The chemical problem at this site on a GIY-YIG nuclease family protein from Bacteroidota was to cover exposed leucine and aromatic side chains while accommodating the charged residues and backbone groups around them. The surface spanned helix, strand and loop, and the binder was a 117-residue nanobody (VHH). All structures and binding changes described here were predicted by a computational model, not observed in experiments.

Target sequence: MINYIVYILHSEKLNRYYIGYTSNFDLRLEFHKNAPPNKYTANAEDWTLFFNLICNTKAQALSIEKHIKNMKSKVYVENLIKYPEISQKLLIKFKSDS

Starting nanobody: QVQLVESGGGLVQSGDSLRLSCTASGRSFRPLFMGWYRQAPGKRRELVADIFTNGLTLYADSVKGRFTISRDNTKDTVYLQMNSLKPEDTAVYYCNAFNLSSGKDYWGKGTQVTVSS

Folding the sequences together gives this model.
């Protein structure tokens, strides 16, 4: 079984977000197999899973990941949790991407 | 040094419930996820359940609907509520925590769960 997952990690120490994508079986496998890039996540020991969104297709997940990255906005990222309807709108907006 | 301490195992009858707990101590990092594995005699260690810092949970198919993992951030403790236990659930249950920055797992010593028919 393959899940298409957009995820965001957060470090309070660095005050930074890391946006990623995986098509692994689950997020646990992603982090065991492909540990986040050393250059970005290696400088902190407090990374947490901040956000995750299961998508219906690979194309949808990649489009959503790219969209979030292109916003370059901590406020936008934080609003993903505060306003769950944003995730629903993203799934609808990118539903026809293929 | 990180230590994981399990408790709550025991001998119960089929259909009973048990609650396992695991407390992390001495840690200098925040585990990205914590969870439970189990190992029955003659079998490989297998995942039972994981929980991430944001509350996302993952369950093995064999325990879905019967087991519930939860986390108490104020005590650095994770729990496994095991309902409707079956003889097939008999195993040593191990607590696990994953450190993202090192890519390494930490393991508890295990707690025995035995379910008689």

Residues are numbered sequentially along each chain, without an antibody numbering scheme. At the start, the binder's Leu32, Phe52, Phe98 and Leu100 surrounded target Phe31, while its Arg30 and Asp50 formed salt bridges with target Glu12 and Arg28, respectively. Each design was made from, and compared with, the template: the best design up to that point.

Leu58Asn in CDR2 with Leu100Arg in CDR3 gave a poorer predicted binder. In the template, Leu58 lay against target Asp26, and Leu100 against target Phe31 and Trp47. The variant could not be placed reliably, so its contacts were unknown. Putting a charge against that aromatic patch may have been costly, though the two substitutions were not separated.

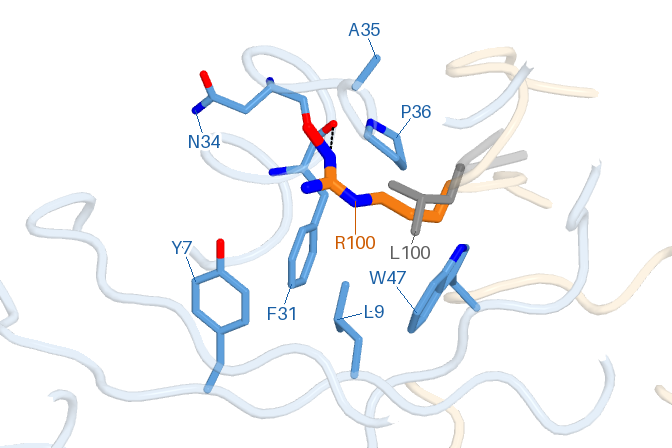
Leu100Arg near target Phe31 and Trp47, with the old side chain gray, the new one orange and target residues blue. Each close-up shows one of several predicted models, with close polar atoms joined by dashes; some don't hold up in repeat predictions, and the text doesn't count them.

Leu56Tyr in CDR2 and Asn99His in CDR3 were together predicted to boost binding. Leu56 had only grazed the target, whereas the broader tyrosine ring rested on target Leu27 and Asn52. Asn99 had no stable contact, but histidine lay against target Glu45 and hydrogen-bonded to its backbone. Either gain could have helped, and this design became the template.

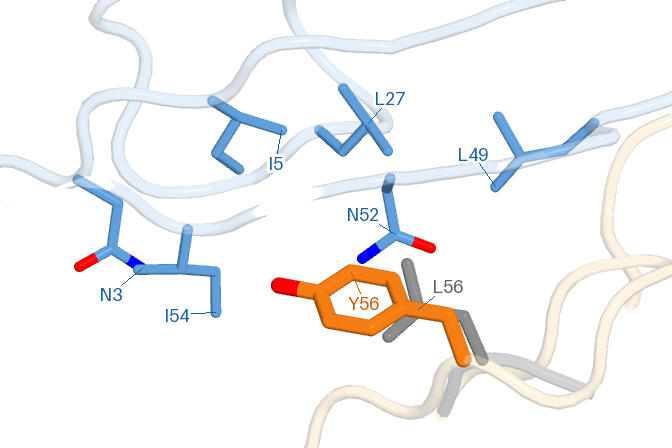
Leu56Tyr with target Leu27, Leu49, Asn52 and Ile54.

For Phe33Glu in CDR1 with Asn54Met in CDR2, the predicted effect was strongly negative. Phe33 had covered target Arg28 and His32, while Asn54 had touched target Leu49 and hydrogen-bonded to target Asn52. No dependable binding geometry emerged. Glutamate offered a complementary charge for the arginine but lacked the ring's flat surface, and methionine could not replace the amide's hydrogen bonding.

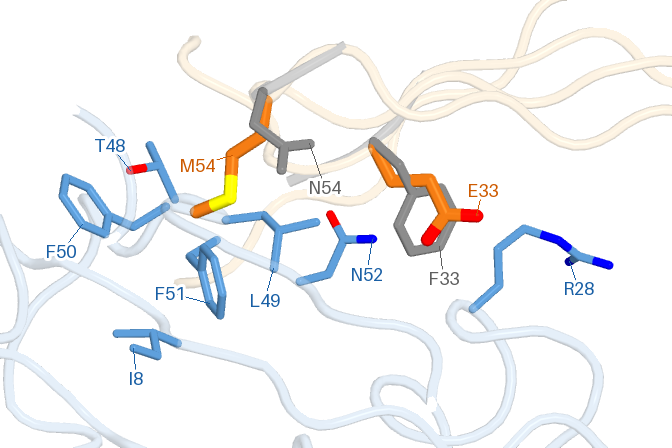
Asn54Met and Phe33Glu laid onto the template's pose, with target Arg28, Leu49 and Asn52.

Tyr56Met with Gly103Ile in CDR3 made a much poorer predicted binder. The design gave up the ring that met target Leu27 and Asn52, and added a branched side chain where glycine had just brushed target Ala35. Its position on the target was uncertain, leaving either change as a possible cause.

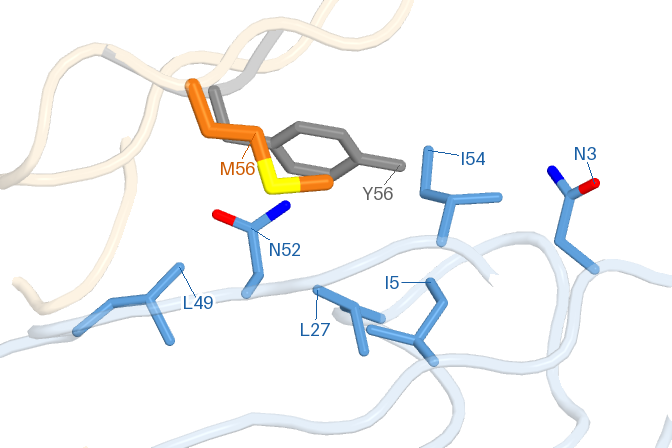
Tyr56Met with target Leu27, Asn52 and Ile54.

Tyr56Glu with Gly103Ser was predicted to diminish binding sharply. Glu56 hydrogen-bonded to target Asn52 but no longer covered target Leu27, and serine, like glycine, only skimmed target Ala35. Elsewhere, the binder's Tyr37 and Asn54 lost their hydrogen bonds to target Arg28 and Asn52, and His99 switched from the backbone of target Glu45 to its side chain. The new polar contacts apparently did not compensate.

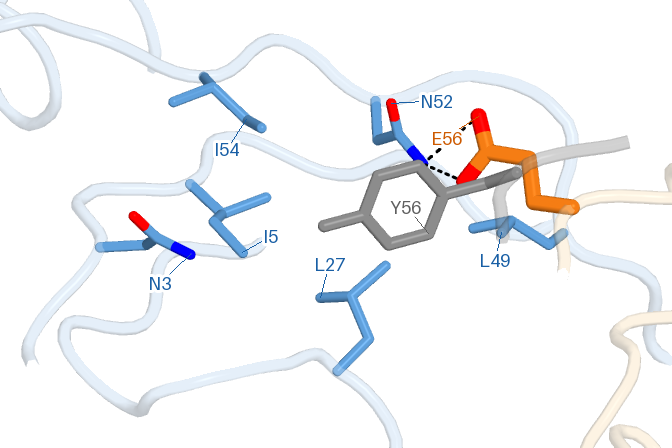
Tyr56Glu with target Leu27, Leu49 and Asn52.

The predicted effect of Phe33Met with Phe98Tyr in CDR3 was negative. Methionine kept contact with target Arg28 but not His32. Tyr98 stayed against target Phe31 and His32 and hydrogen-bonded to the Phe31 backbone, but both it and the binder's Leu100 lost touch with target Ala35. The lost surface may have outweighed the gains, which included polar links from the binder's Asn96 and Asp105 to target Arg28.

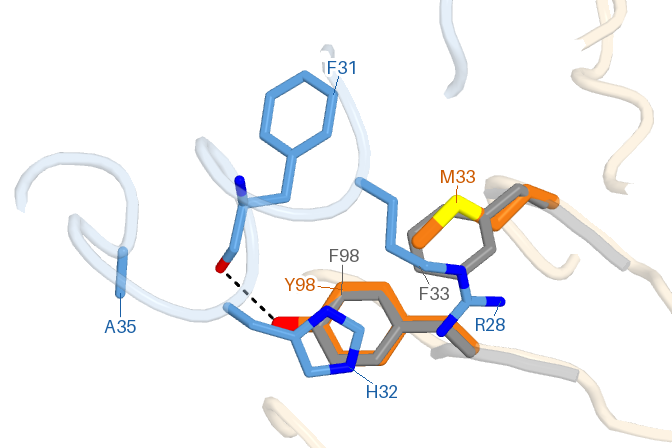
Phe98Tyr and Phe33Met with target Arg28, Phe31, His32 and Ala35.

Arg30Phe in CDR1 with Leu58Ile left predicted binding about unchanged. Phenylalanine kept the arginine's contact with target Asp46 but gave up the salt bridge to target Glu12, while isoleucine met target Asp26 as leucine had. That salt bridge therefore seemed dispensable, unless the substitutions offset each other. The template was retained.

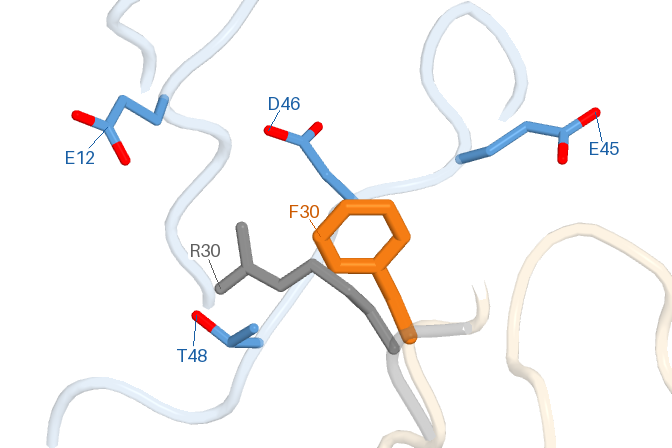
Arg30Phe with target Glu12, Asp46 and Thr48.

Pro31Ile in CDR1 produced a better predicted binder. Proline had made no lasting contact, whereas isoleucine reached target Asp46 and Thr48, and the binder's Tyr56 also picked up target Ile54. The branched side chain probably filled unused space, although removing proline's backbone constraint may also have helped the loop settle. This design became the template.

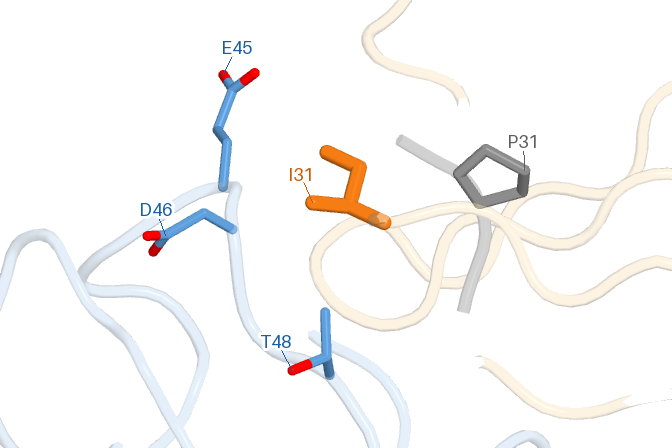
Pro31Ile with target Glu45, Asp46 and Thr48, the old binder laid onto the new pose.

Phe52Trp with Asn54Phe, both in CDR2, was predicted to diminish binding. Phe52 had nestled among target Leu27, Arg28, Phe31 and Leu49, but tryptophan retained only Phe31 and Leu49. Phe54 kept target Leu49 and reached target Phe50 and Ile81, at the price of the hydrogen bond to target Asn52. The binder's Thr53 and Tyr56 also lost contacts, suggesting that the larger rings shifted the loop.

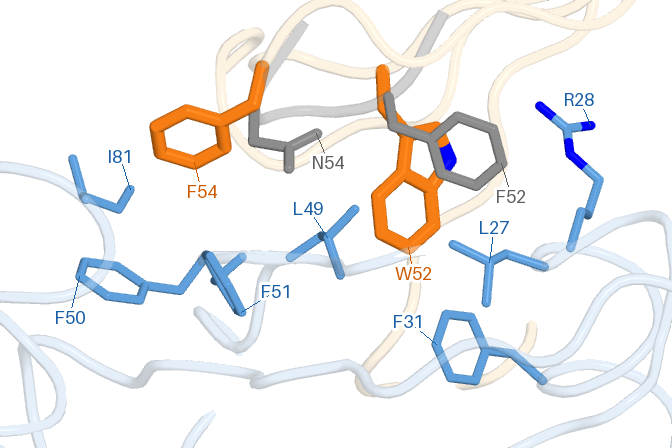
Phe52Trp and Asn54Phe with target Leu27, Arg28, Phe31, Leu49, Phe50 and Ile81.

Thr53Asn in CDR2 had a negative predicted effect. Asparagine preserved threonine's contact with target Thr48 and its hydrogen bond to the target Leu49 backbone, and added a hydrogen bond to Thr48 and contact with Leu49. These local gains did not explain the result. The cost may have arisen elsewhere, as the binder's Tyr56 left target Ile54 and its Leu100 left target Trp47.

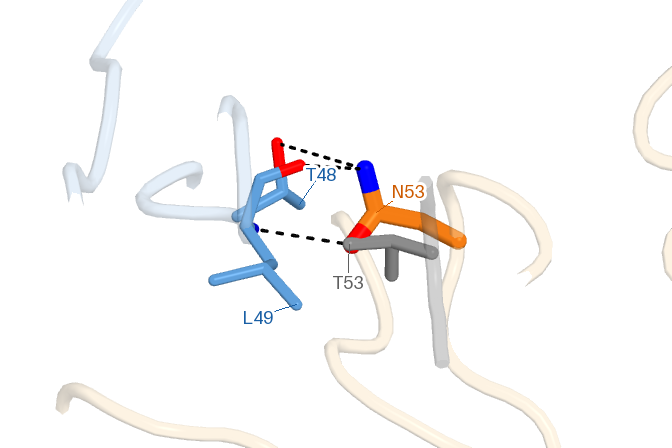
Thr53Asn with target Thr48 and Leu49.

Arg27Tyr in CDR1 with Tyr56Leu was a poorer predicted binder. Arg27 had formed a salt bridge with target Glu45, and tyrosine found no regular partner. Returning position 56 to leucine reduced its contact with target Leu27, Asn52 and Ile54 to a glancing touch on the first two. Both losses were plausible causes.

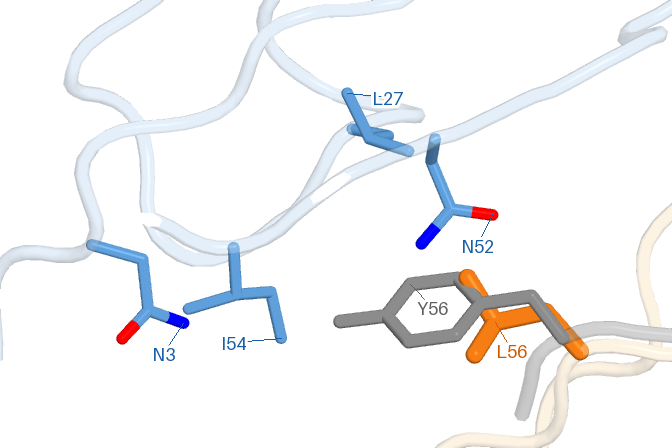
Tyr56Leu with target Leu27, Asn52 and Ile54.

Gly103Tyr alone was predicted to diminish binding greatly. Glycine had sat at the fringe of target His32, Ala35 and Pro36, and the variant could not be positioned with confidence. The ring may have lacked room, or CDR3 may have needed a backbone shape that glycine adopts most easily.

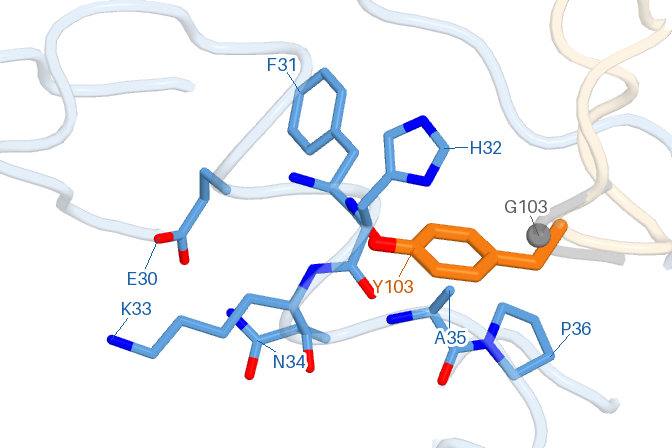
Gly103Tyr laid onto the template's pose, with target His32, Ala35 and Pro36.

With Phe52Asn, the predicted effect was strongly negative. A small polar amide replaced the ring that had bridged target Leu27, Arg28, Phe31 and Leu49, and the arrangement of the complex became uncertain. This largely nonpolar patch probably needed a hydrophobic partner of about phenylalanine's size.

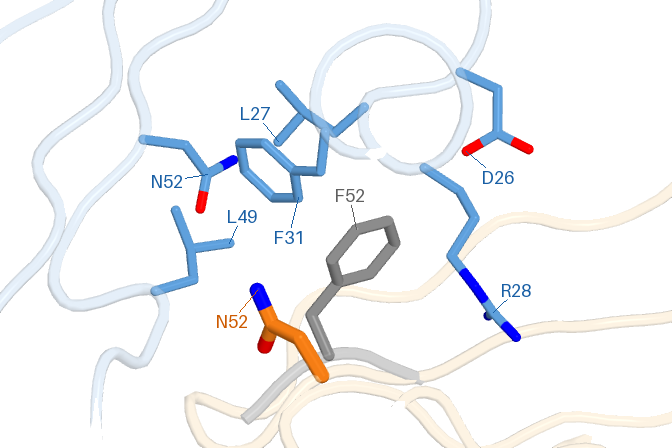
Phe52Asn laid onto the template's pose, with target Leu27, Arg28, Phe31 and Leu49.

Phe98Asn gave a far poorer predicted binder. The phenylalanine had lain against target Arg28, Phe31 and His32, all of which have flat groups suited to meeting an aromatic ring. No reliable placement was found for the variant, and asparagine was presumably too small and polar to cover them.

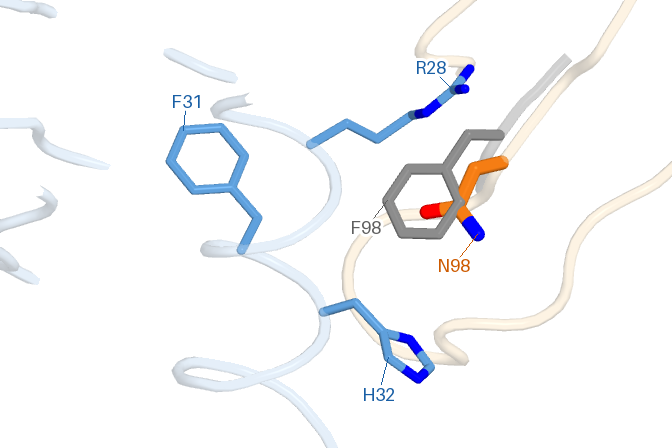
Phe98Asn with target Arg28, Phe31 and His32.

Gly103Glu had a large negative predicted effect. Glutamate made firmer contact with target Ala35 than glycine had, and the binder's Asp50 drew against target Arg28, so the contacts offered no explanation. Every design that replaced this glycine fared badly, even the one with serine, which suggested a requirement of loop shape or very tight space.

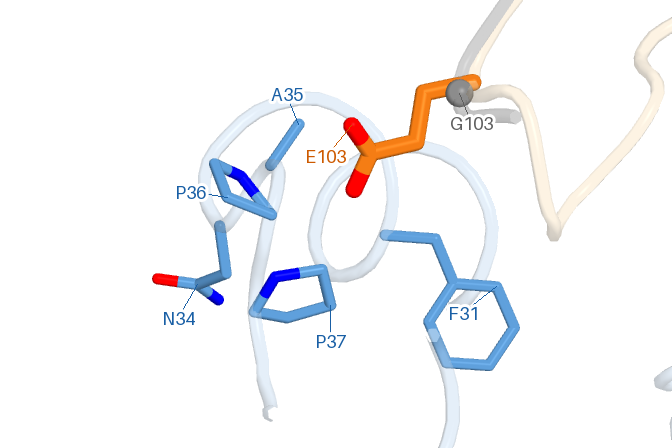
Gly103Glu with target Asn34, Ala35 and Pro36.

Leu32Phe in CDR1 with Asp50Glu in CDR2 was predicted to boost binding. Leu32 no longer touched the target consistently in the template, and neither did phenylalanine. Glu50 lay against target Arg28 without aspartate's salt bridge and stayed near the like charge of target Asp26. The binder's Leu58 gained target Phe25, while its Phe52 lost target Arg28 and its Leu100 lost target Trp47. These mixed changes did not account for the improvement, and neither substitution could be credited alone. The design became the template.

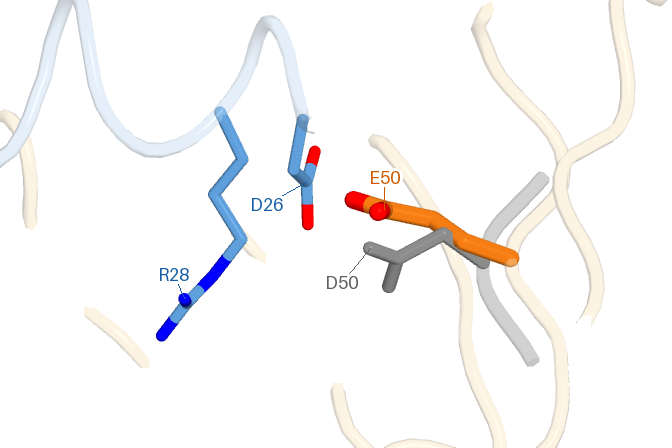
Asp50Glu with target Asp26 and Arg28.

The Thr53Gly design was a much poorer predicted binder. Glycine lost threonine's contact with target Thr48 and its hydrogen bond to the target Leu49 backbone. The binder's Asn54 bonded to that backbone instead, and its Phe33 moved from target Arg28 to Phe31. Since asparagine had also fared worse at position 53, threonine's compact, branched shape may have held the loop in register.

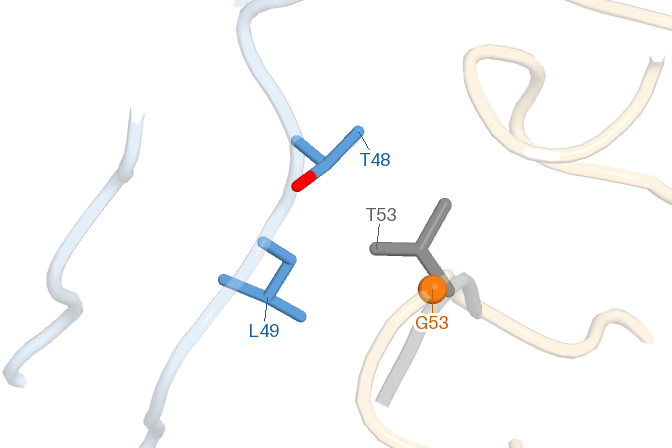
Thr53Gly with target Thr48 and Leu49.

Leu58Phe with Ser102Asn in CDR3 was predicted to diminish binding substantially. The ring kept leucine's contact with target Phe25 but not Asp26, and asparagine lost serine's faint touch on target Lys33. With contacts gained elsewhere, including the binder's Leu100 returning to target Trp47, these small losses did not explain the size of the drop.

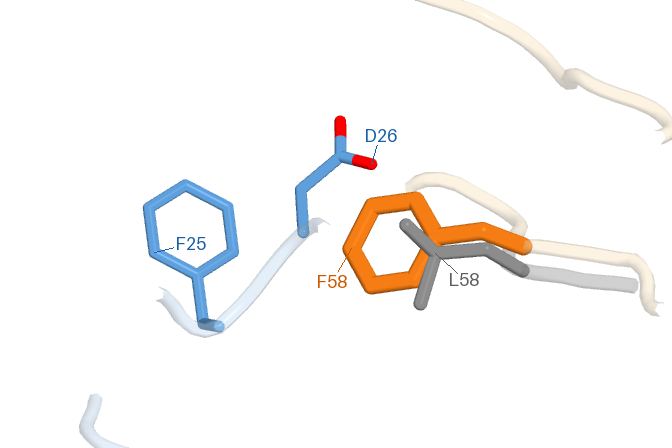
Leu58Phe with target Phe25 and Asp26.

For Ser101Phe in CDR3, the predicted effect was strongly negative. Serine had hydrogen-bonded to the backbone of target Ala44 and Trp47 while touching target Glu45. Phenylalanine spread across target Thr41, Ala42, Glu45 and Trp47 but lost those bonds, and the binder's His99 no longer rested on target Glu45. Despite new salt bridges elsewhere, added surface apparently could not replace a small hydroxyl fitted to the target backbone.

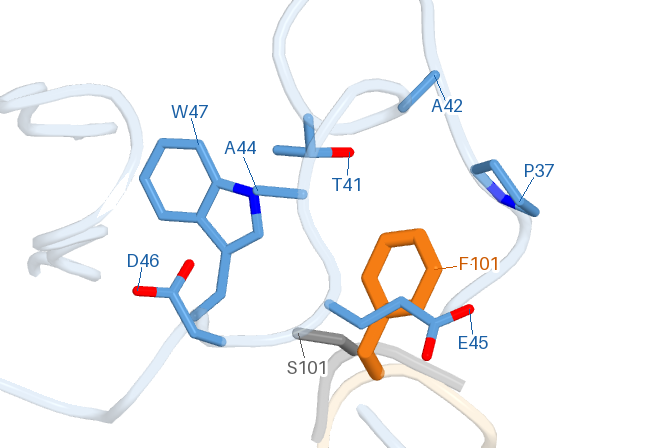
Ser101Phe with target Thr41, Ala42, Ala44, Glu45 and Trp47.

The best design overall carried Pro31Ile, Leu32Phe, Asp50Glu, Leu56Tyr and Asn99His. It was a far better predicted binder than the starting nanobody, and its interface was modelled with confidence.

Final nanobody: QVQLVESGGGLVQSGDSLRLSCTASGRSFRIFFMGWYRQAPGKRRELVAEIFTNGYTLYADSVKGRFTISRDNTKDTVYLQMNSLKPEDTAVYYCNAFHLSSGKDYWGKGTQVTVSS

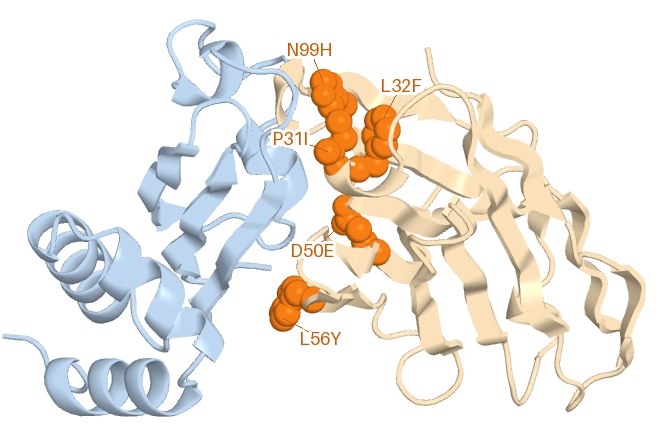
The whole final complex, with the target pale blue, the binder pale orange and side chains that differ from the start as orange spheres.

The predictions favored a nonpolar center on the binder: Phe52 against target Leu27 and Leu49, and Phe98 against target Arg28, Phe31 and His32. Around it, they favored Ile31 beside target Asp46 and Thr48, Thr53 at the target Leu49 backbone, Ser101 at the backbone of target Ala44 and Trp47, and glycine at binder position 103. Support for the binder's aromatic Phe33 and Tyr56, aliphatic Leu58 and Leu100, hydrogen-bonding Asn54 and His99, and charged Arg27 came only from paired substitutions, as did that for Phe32 with Glu50.

The predictions argued against small polar residues in place of the central rings, any side chain at binder position 103, and bulk in place of Ser101. Extra hydrogen bonds or salt bridges did not reliably improve predicted binding, and the favored designs filled loosely occupied edges while keeping the central rings and the hydrogen bonds to the target backbone.